A tyrosine in a loop near the start of the chain is the only aromatic residue at this site, which otherwise offers small side chains, aliphatic patches and a few polar groups. The target is a pyrrolo-quinoline quinone repeat domain-containing protein, possibly just one domain of it, and the binder was a helical minibinder of 76 residues. All structures and binding effects here were computed, and none was measured in a laboratory.

Target: MIGYTPETGATRRTALSTALEQAQGTVHEGIAHLMATGGTLTAVDLEAGEQLWSLETGLTRGSAPVSDGRHVYLTAPDGRLLAVDARSGRLAGHTPSRLGEAGTVAAALPAPVVADGRVYASAPDGTVFAVNGRDPGAW

Starting binder: SEKKLFFIFEIIFALAPGDPELEKAFEKYAKKFEEKPSYEVLAEIIKELIKNIPEDSSNFEFLEAILETVEKKASS

The two are predicted to dock like this:
Amino acid sequence: MIGYTPETGATRRTALSTALEQAQGTVHEGIAHLMATGGTLTAVDLEAGEQLWSLETGLTRGSAPVSDGRHVYLTAPDGRLLAVDARSGRLAGHTPSRLGEAGTVAAALPAPVVADGRVYASAPDGTVFAVNGRDPGAW
Amino acid sequence: SEKKLFFIFEIIFALAPGDPELEKAFEKYAKKFEEKPSYEVLAEIIKELIKNIPEDSSNFEFLEAILETVEKKASS
Repeated sequence: MIGYTPETGATRRTALSTALEQAQGTVHEGIAHLMATGGTLTAVDLEAGEQLWSLETGLTRGSAPVSDGRHVYLTAPDGRLLAVDARSGRLAGHTPSRLGEAGTVAAALPAPVVADGRVYASAPDGTVFAVNGRDPGAW
Repeated sequence: SEKKLFFIFEIIFALAPGDPELEKAFEKYAKKFEEKPSYEVLAEIIKELIKNIPEDSSNFEFLEAILETVEKKASS
């Protein structure tokens, strides 16, 4: 992959393009959240053209993120659903793990779905569960 | 400013992993972008990337949303 740096005028890989390599992303009202394969979740303001924050989640196979503007949600291979404050990058809460007989999954789970203030997530035990997106501290 | 253009360019570039045909297409437009950095050229790059990924790819919707933002900036 090739990035560009204005200081030299040359195309080359940058620290940003390396940190976001193979990321999955979502956009909500001009704010993008990108989840890199290595577990870094990054928020960028597309209008301002700047990074707002980054969070090391520790998840090497986290799902694609989804945002409702207040939180960014993603699932972990152990079936936890995580909520991160969309503006600050602080972890707002997570559910307990939900493991099936085989334990964690090898592939990333599907992104969660947000509907009517609820967040729906898949788990390695084969279930789909829902939580109140407004109060991740209570999960 | 030109820094904001290049910031968005780098995000888009980071999402175009590992496909030799896609990398060839991107390299052509990256050179055009280096010669004339603009939101118009950035939109062209995004459109070309979208043409080369399946509609059910996880990044298809993401690139379309970025394109909407970039096209607004190109027209203002």

At the outset, binder helix 1 laid F7, I11 and A14 against the target surface around L16, L20 and V44. Binder helix 4 placed F62 on the target strand at G25 to V27, and binder F9 and E34 met that tyrosine, Y4. Each mutant was compared with the working design, the best one up to that point. Mutations always refer to the binder.

With F6M/F7H/P17N, the binder was predicted to bind far worse, and no reliable pose emerged. F7 had covered target L16, V44, G49 and E50, whereas F6 and P17 had contributed little contact. Histidine is smaller and more polar than phenylalanine, making it the likeliest cause, although it was not tested alone.

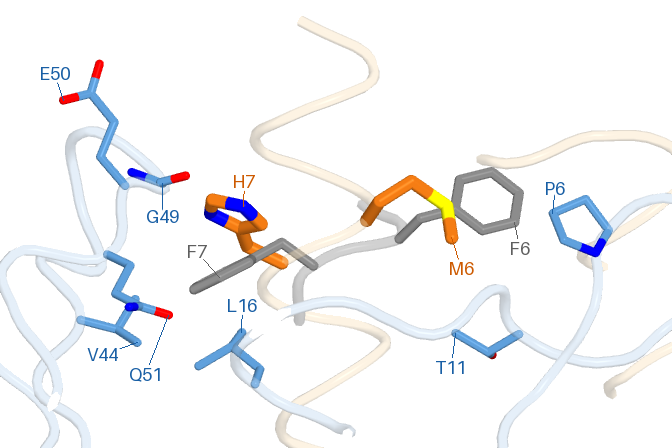
F7H and F6M near target L16, V44 and E50, with old side chains gray, new ones orange and target residues blue. These views use one predicted model apiece and draw its polar contacts as dashes; the description keeps to bonds found in a majority of the models.

Grafting E10L/F13Y/S58D onto the working design greatly loosened its predicted grip, leaving its placement uncertain. E10 had hydrogen-bonded to target T14, S58 had done so to target Q24, and F13 had rested on target G3. Leucine cannot make such a side-chain bond and aspartate adds charge, but the damage could not be assigned.

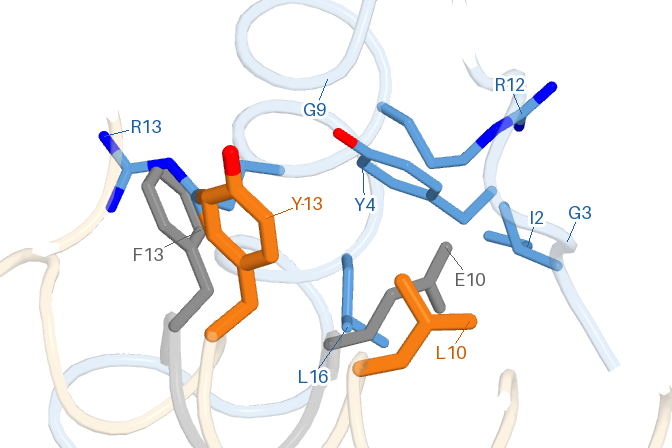
E10L and F13Y beside target G3, Y4 and L16.

E2L/P17A sent predicted binding up, and this mutant became the working design. Neither new residue held a steady contact, though binder I11 now reached target L20. Replacing proline may have relaxed the loop after helix 1, but the contacts offered little explanation.

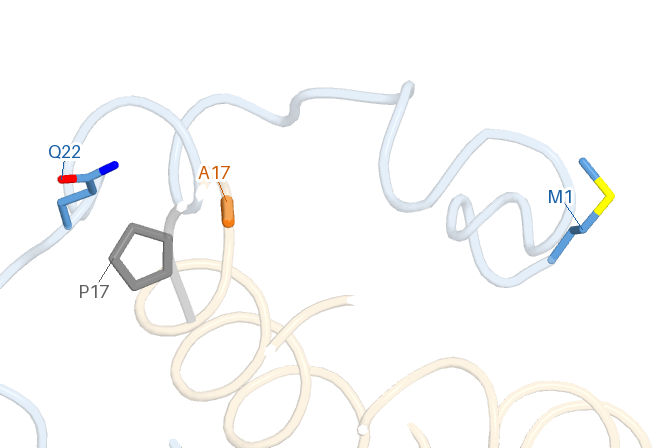
P17A with target M1 and Q22.

When F7Y/E23K was made, the binder was expected to bind worse. Y7 kept most of the phenylalanine's contacts and hydrogen-bonded to the backbone of target Q51, while K23 made no lasting contact. The pose shifted, however, and binder N59 lost its hydrogen bonds to the backbone of target A23 and G25, perhaps outweighing the new bond.

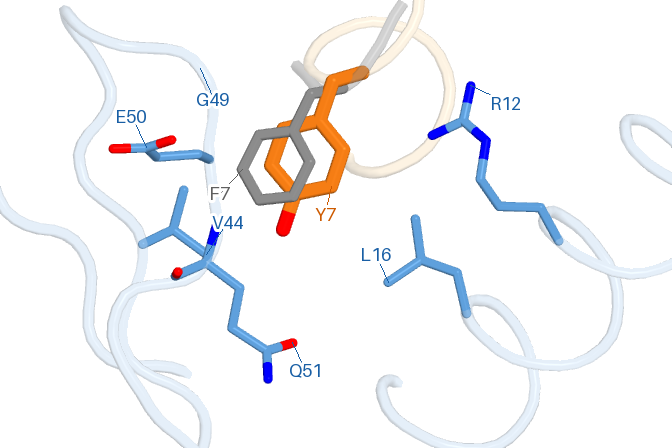
F7Y among target L16, V44, G49, E50 and Q51.

Adding F7G/N59E sharply weakened the modelled grip, and no dependable complex was found. Glycine removed the ring at position 7 and tends to destabilize helices. Glutamate, unlike the asparagine that had bonded to the target backbone, cannot donate a side-chain hydrogen bond. Either loss could have mattered.

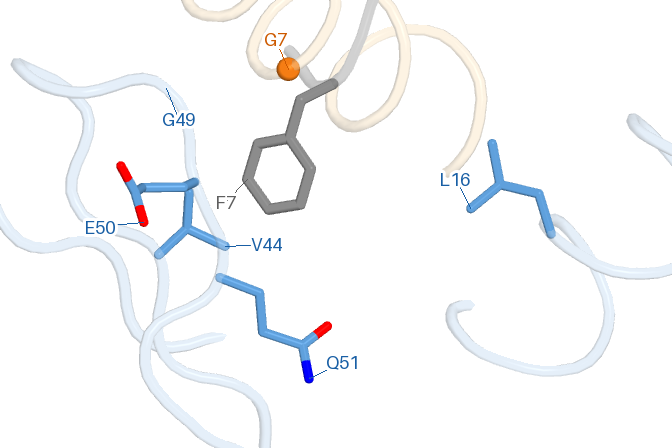
F7G facing target L16, V44 and G49.

E10R/A65Y left predicted binding about level, so it was not kept. R10 still touched target L16 but lost the bond to T14. Y65 retained target V27 and reached L46 and the backbone of G30. In the shifted pose, binder F7 and I11 gave up some hydrophobic packing, so gains and losses may have cancelled.

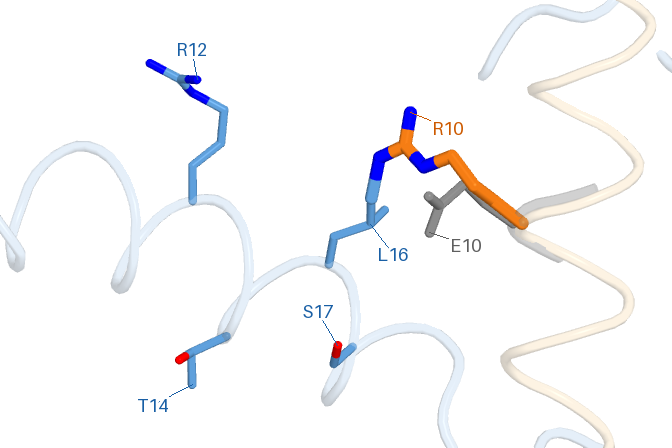
E10R near target R12, T14 and L16.

With F7T/E23D/E34Q, the binder was predicted to bind worse. T7 touched and hydrogen-bonded to target G49 but no longer covered L16 or V44, and neither D23 nor Q34 engaged the target. Binder K3 and K4 gained salt bridges to target E50 and E47, while binder N59 and K73 lost backbone bonds. The new charge pairs apparently did not make up the difference.

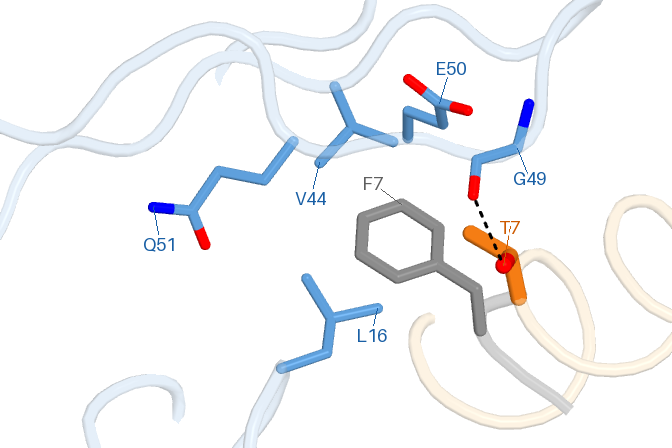
T7 in place of F7, with target V44, G49 and E50.

Grafting F62V/T69W improved the predicted grip, and both mutations were carried forward. F62 had spread over target G25, T26, V27, A32 and L34, whereas V62 touched only G25. Meanwhile W69 extended the threonine's contact with target L46 to V27, G30 and E47. The pose shifted, suggesting that redistributing bulk along helix 4 let it settle differently.

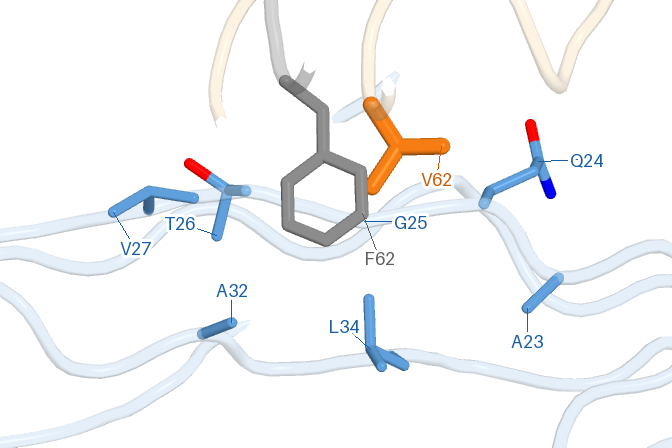
F62V against target G25, T26, V27 and L34.

E23M/E34D brought predicted binding down. Position 23 stayed clear of the target, D34 packed on target Y4, which E34 had only grazed, and binder E10 gained a salt bridge to target R12. These contacts did not explain the decline.

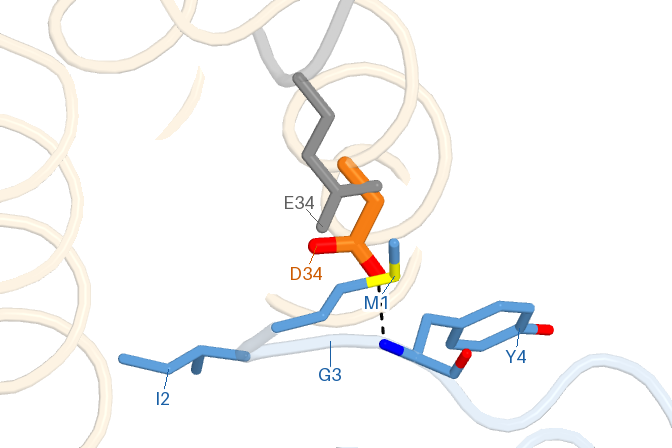
E34D beside target M1 through Y4.

Once I8L/I66Y was made, the binder was expected to bind far worse. L8 touched target L46 just as isoleucine had, and Y66 also packed there, where I66 had merely brushed target V27. Crowding around L46 or disturbed packing between the binder's helices was possible, but the contacts showed no clear cause.

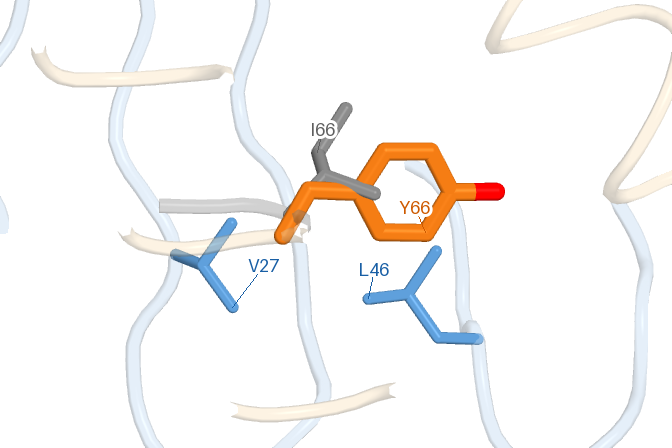
I66Y with target V27 and L46.

Introducing F13Y/E27N left the modelled grip essentially unchanged, and the working design stood. Y13 packed on target Y4 instead of G3, and N27 packed on and hydrogen-bonded to the same tyrosine. Extra contact with this ring brought no net gain.

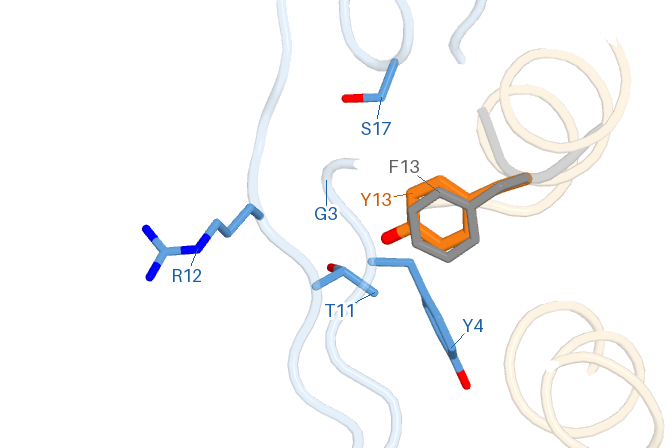
F13Y near target G3 and Y4.

E10Q/W69V/K73R raised predicted binding and gave the next working design. Q10 left target M1 and I2 and only skimmed L16. The smaller V69 kept target L46 and E47, and R73 bonded to the backbone of E47 in place of the lysine's salt bridge. As the pose shifted, binder I11 reached target L34, and binder A14 formed a backbone-to-backbone hydrogen bond with target A23. Closer seating of helix 1 may explain the gain, though no single mutation could be credited.

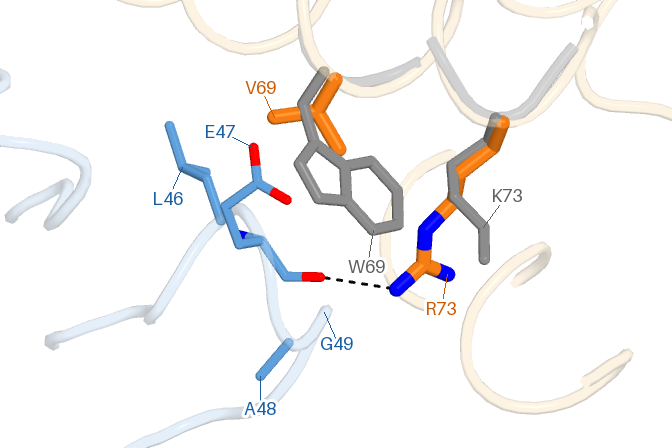
W69V and K73R by target L46 and E47, with the old binder laid onto the new pose.

With Q10E/E34D/V62I, the binder was predicted to bind far worse. E10 packed on target L16, and I62 reached target V27 and L34, but the shorter D34 lost the hydrogen bond to target Y4. Binder I11 parted from target L34, and binder A14 and A17 from target A23 and Q22. The added bulk at position 62 may have displaced helix 1.

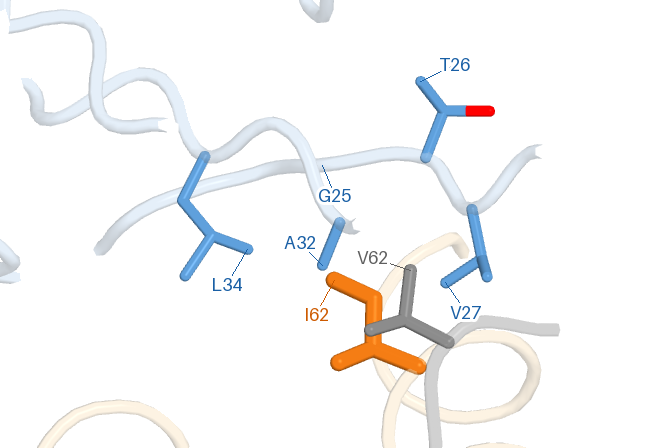
V62I facing target G25, V27 and L34.

Grafting N59K/E61L/R73F greatly loosened the predicted grip. K59 lost the asparagine's bonds to the backbone of target A23 and G25, and L61 left target V27. F73 lay against target E47 but could not hydrogen-bond to it. The pose moved and binder A14 lost its backbone bond too, suggesting that these polar links had helped to position the binder.

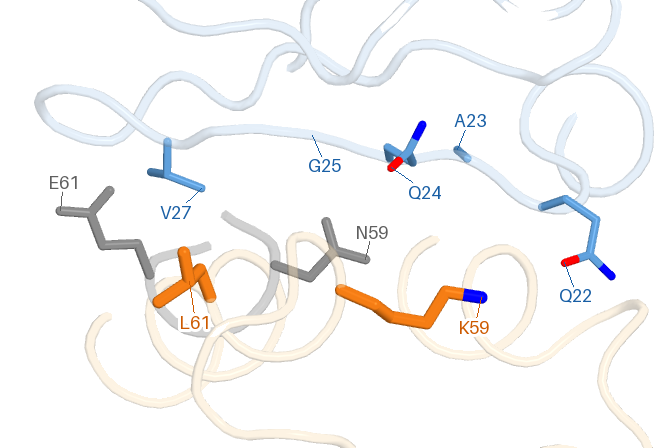
N59K and E61L along target Q22 to G25 and V27.

F26Y/E27N lowered predicted binding. Y26 scarcely reached target R13, and N27 made no steady contact this time. Binder F9 and A30 both came off target Y4, so the cost may have been an indirect loss of packing around the tyrosine.

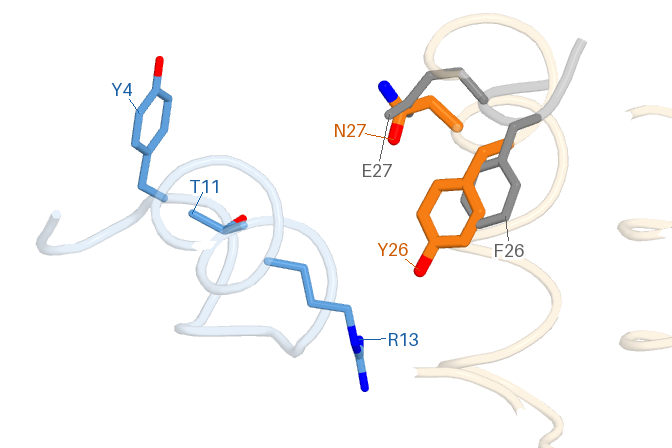
E27N and F26Y with target Y4, T11 and R13.

When K4R/E27N/S58P was made, the binder was expected to bind worse. R4 preserved the lysine's contacts with target A48, and N27 again found no partner. P58 touched target A64 but, lacking both hydroxyl and backbone NH, lost the serine's bond to target G25. Helix 1 also lost contacts with target V44, A23 and Q22, which made the proline a plausible but unproven cause.

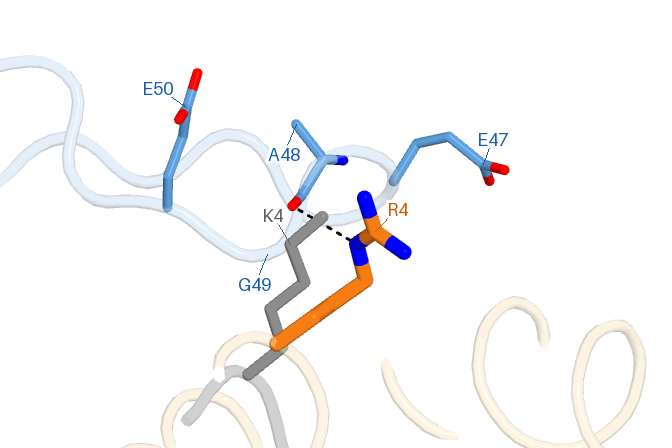
K4R beside target E47 through E50.

Adding F7N/E34H severely weakened the modelled grip. N7 touched target L16 and bonded to the backbone of G49, but abandoned V44, E50 and Q51. H34 packed on target P6 instead of bonding to Y4. Here too, a new hydrogen bond seemed a poor exchange for the phenylalanine ring.

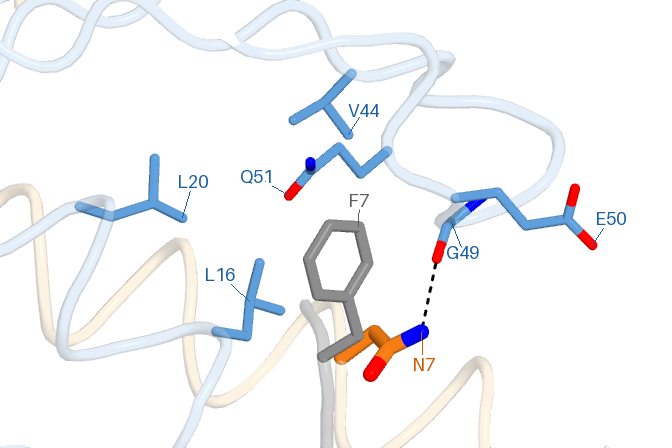
F7N among target L16, V44, G49 and Q51.

The best design overall was therefore the one reached with E10Q/W69V/K73R. It differed from the start by E2L/E10Q/P17A/F62V/T69V/K73R, had a confidently modelled interface and was predicted to bind far better than the starting binder.

Final binder: SLKKLFFIFQIIFALAAGDPELEKAFEKYAKKFEEKPSYEVLAEIIKELIKNIPEDSSNFEVLEAILEVVEKRASS

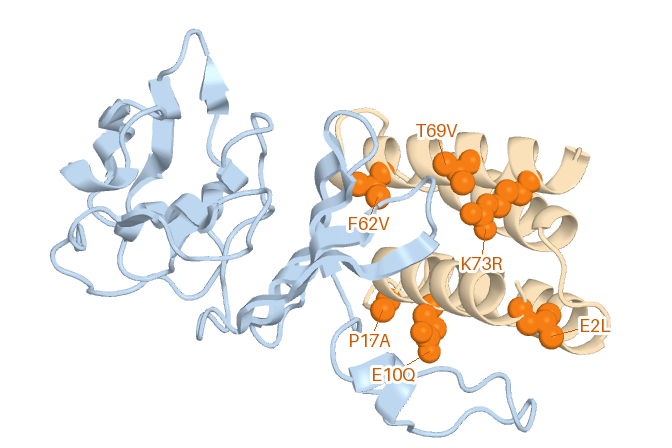
The whole final complex, with the target pale blue, the binder pale orange and side chains that differ from the start as orange spheres.

The predictions favored a hydrophobic face on binder helix 1, with F7 over target V44 and G49 to Q51, I11 on target L34 and V44, and a small A14 close to the target backbone. On helix 4 they favored compact aliphatic residues, with V62 against target G25 and T26, and I66 and V69 against target L46. Around these, they favored polar side chains that bond to the target backbone: binder S58 and N59 at A23 and G25, and binder K4 and R73 at A48 and E47. Target Y4 was best served by packing from binder F9 and A30 and a hydrogen bond from the long side chain of binder E34.

Every mutant that replaced binder F7, N59 or E34 was predicted to bind less well, although each also carried other mutations. The predictions thus argued against small or polar residues at position 7, against giving up backbone hydrogen bonds, and against adding bulk or salt bridges at the expense of a close fit.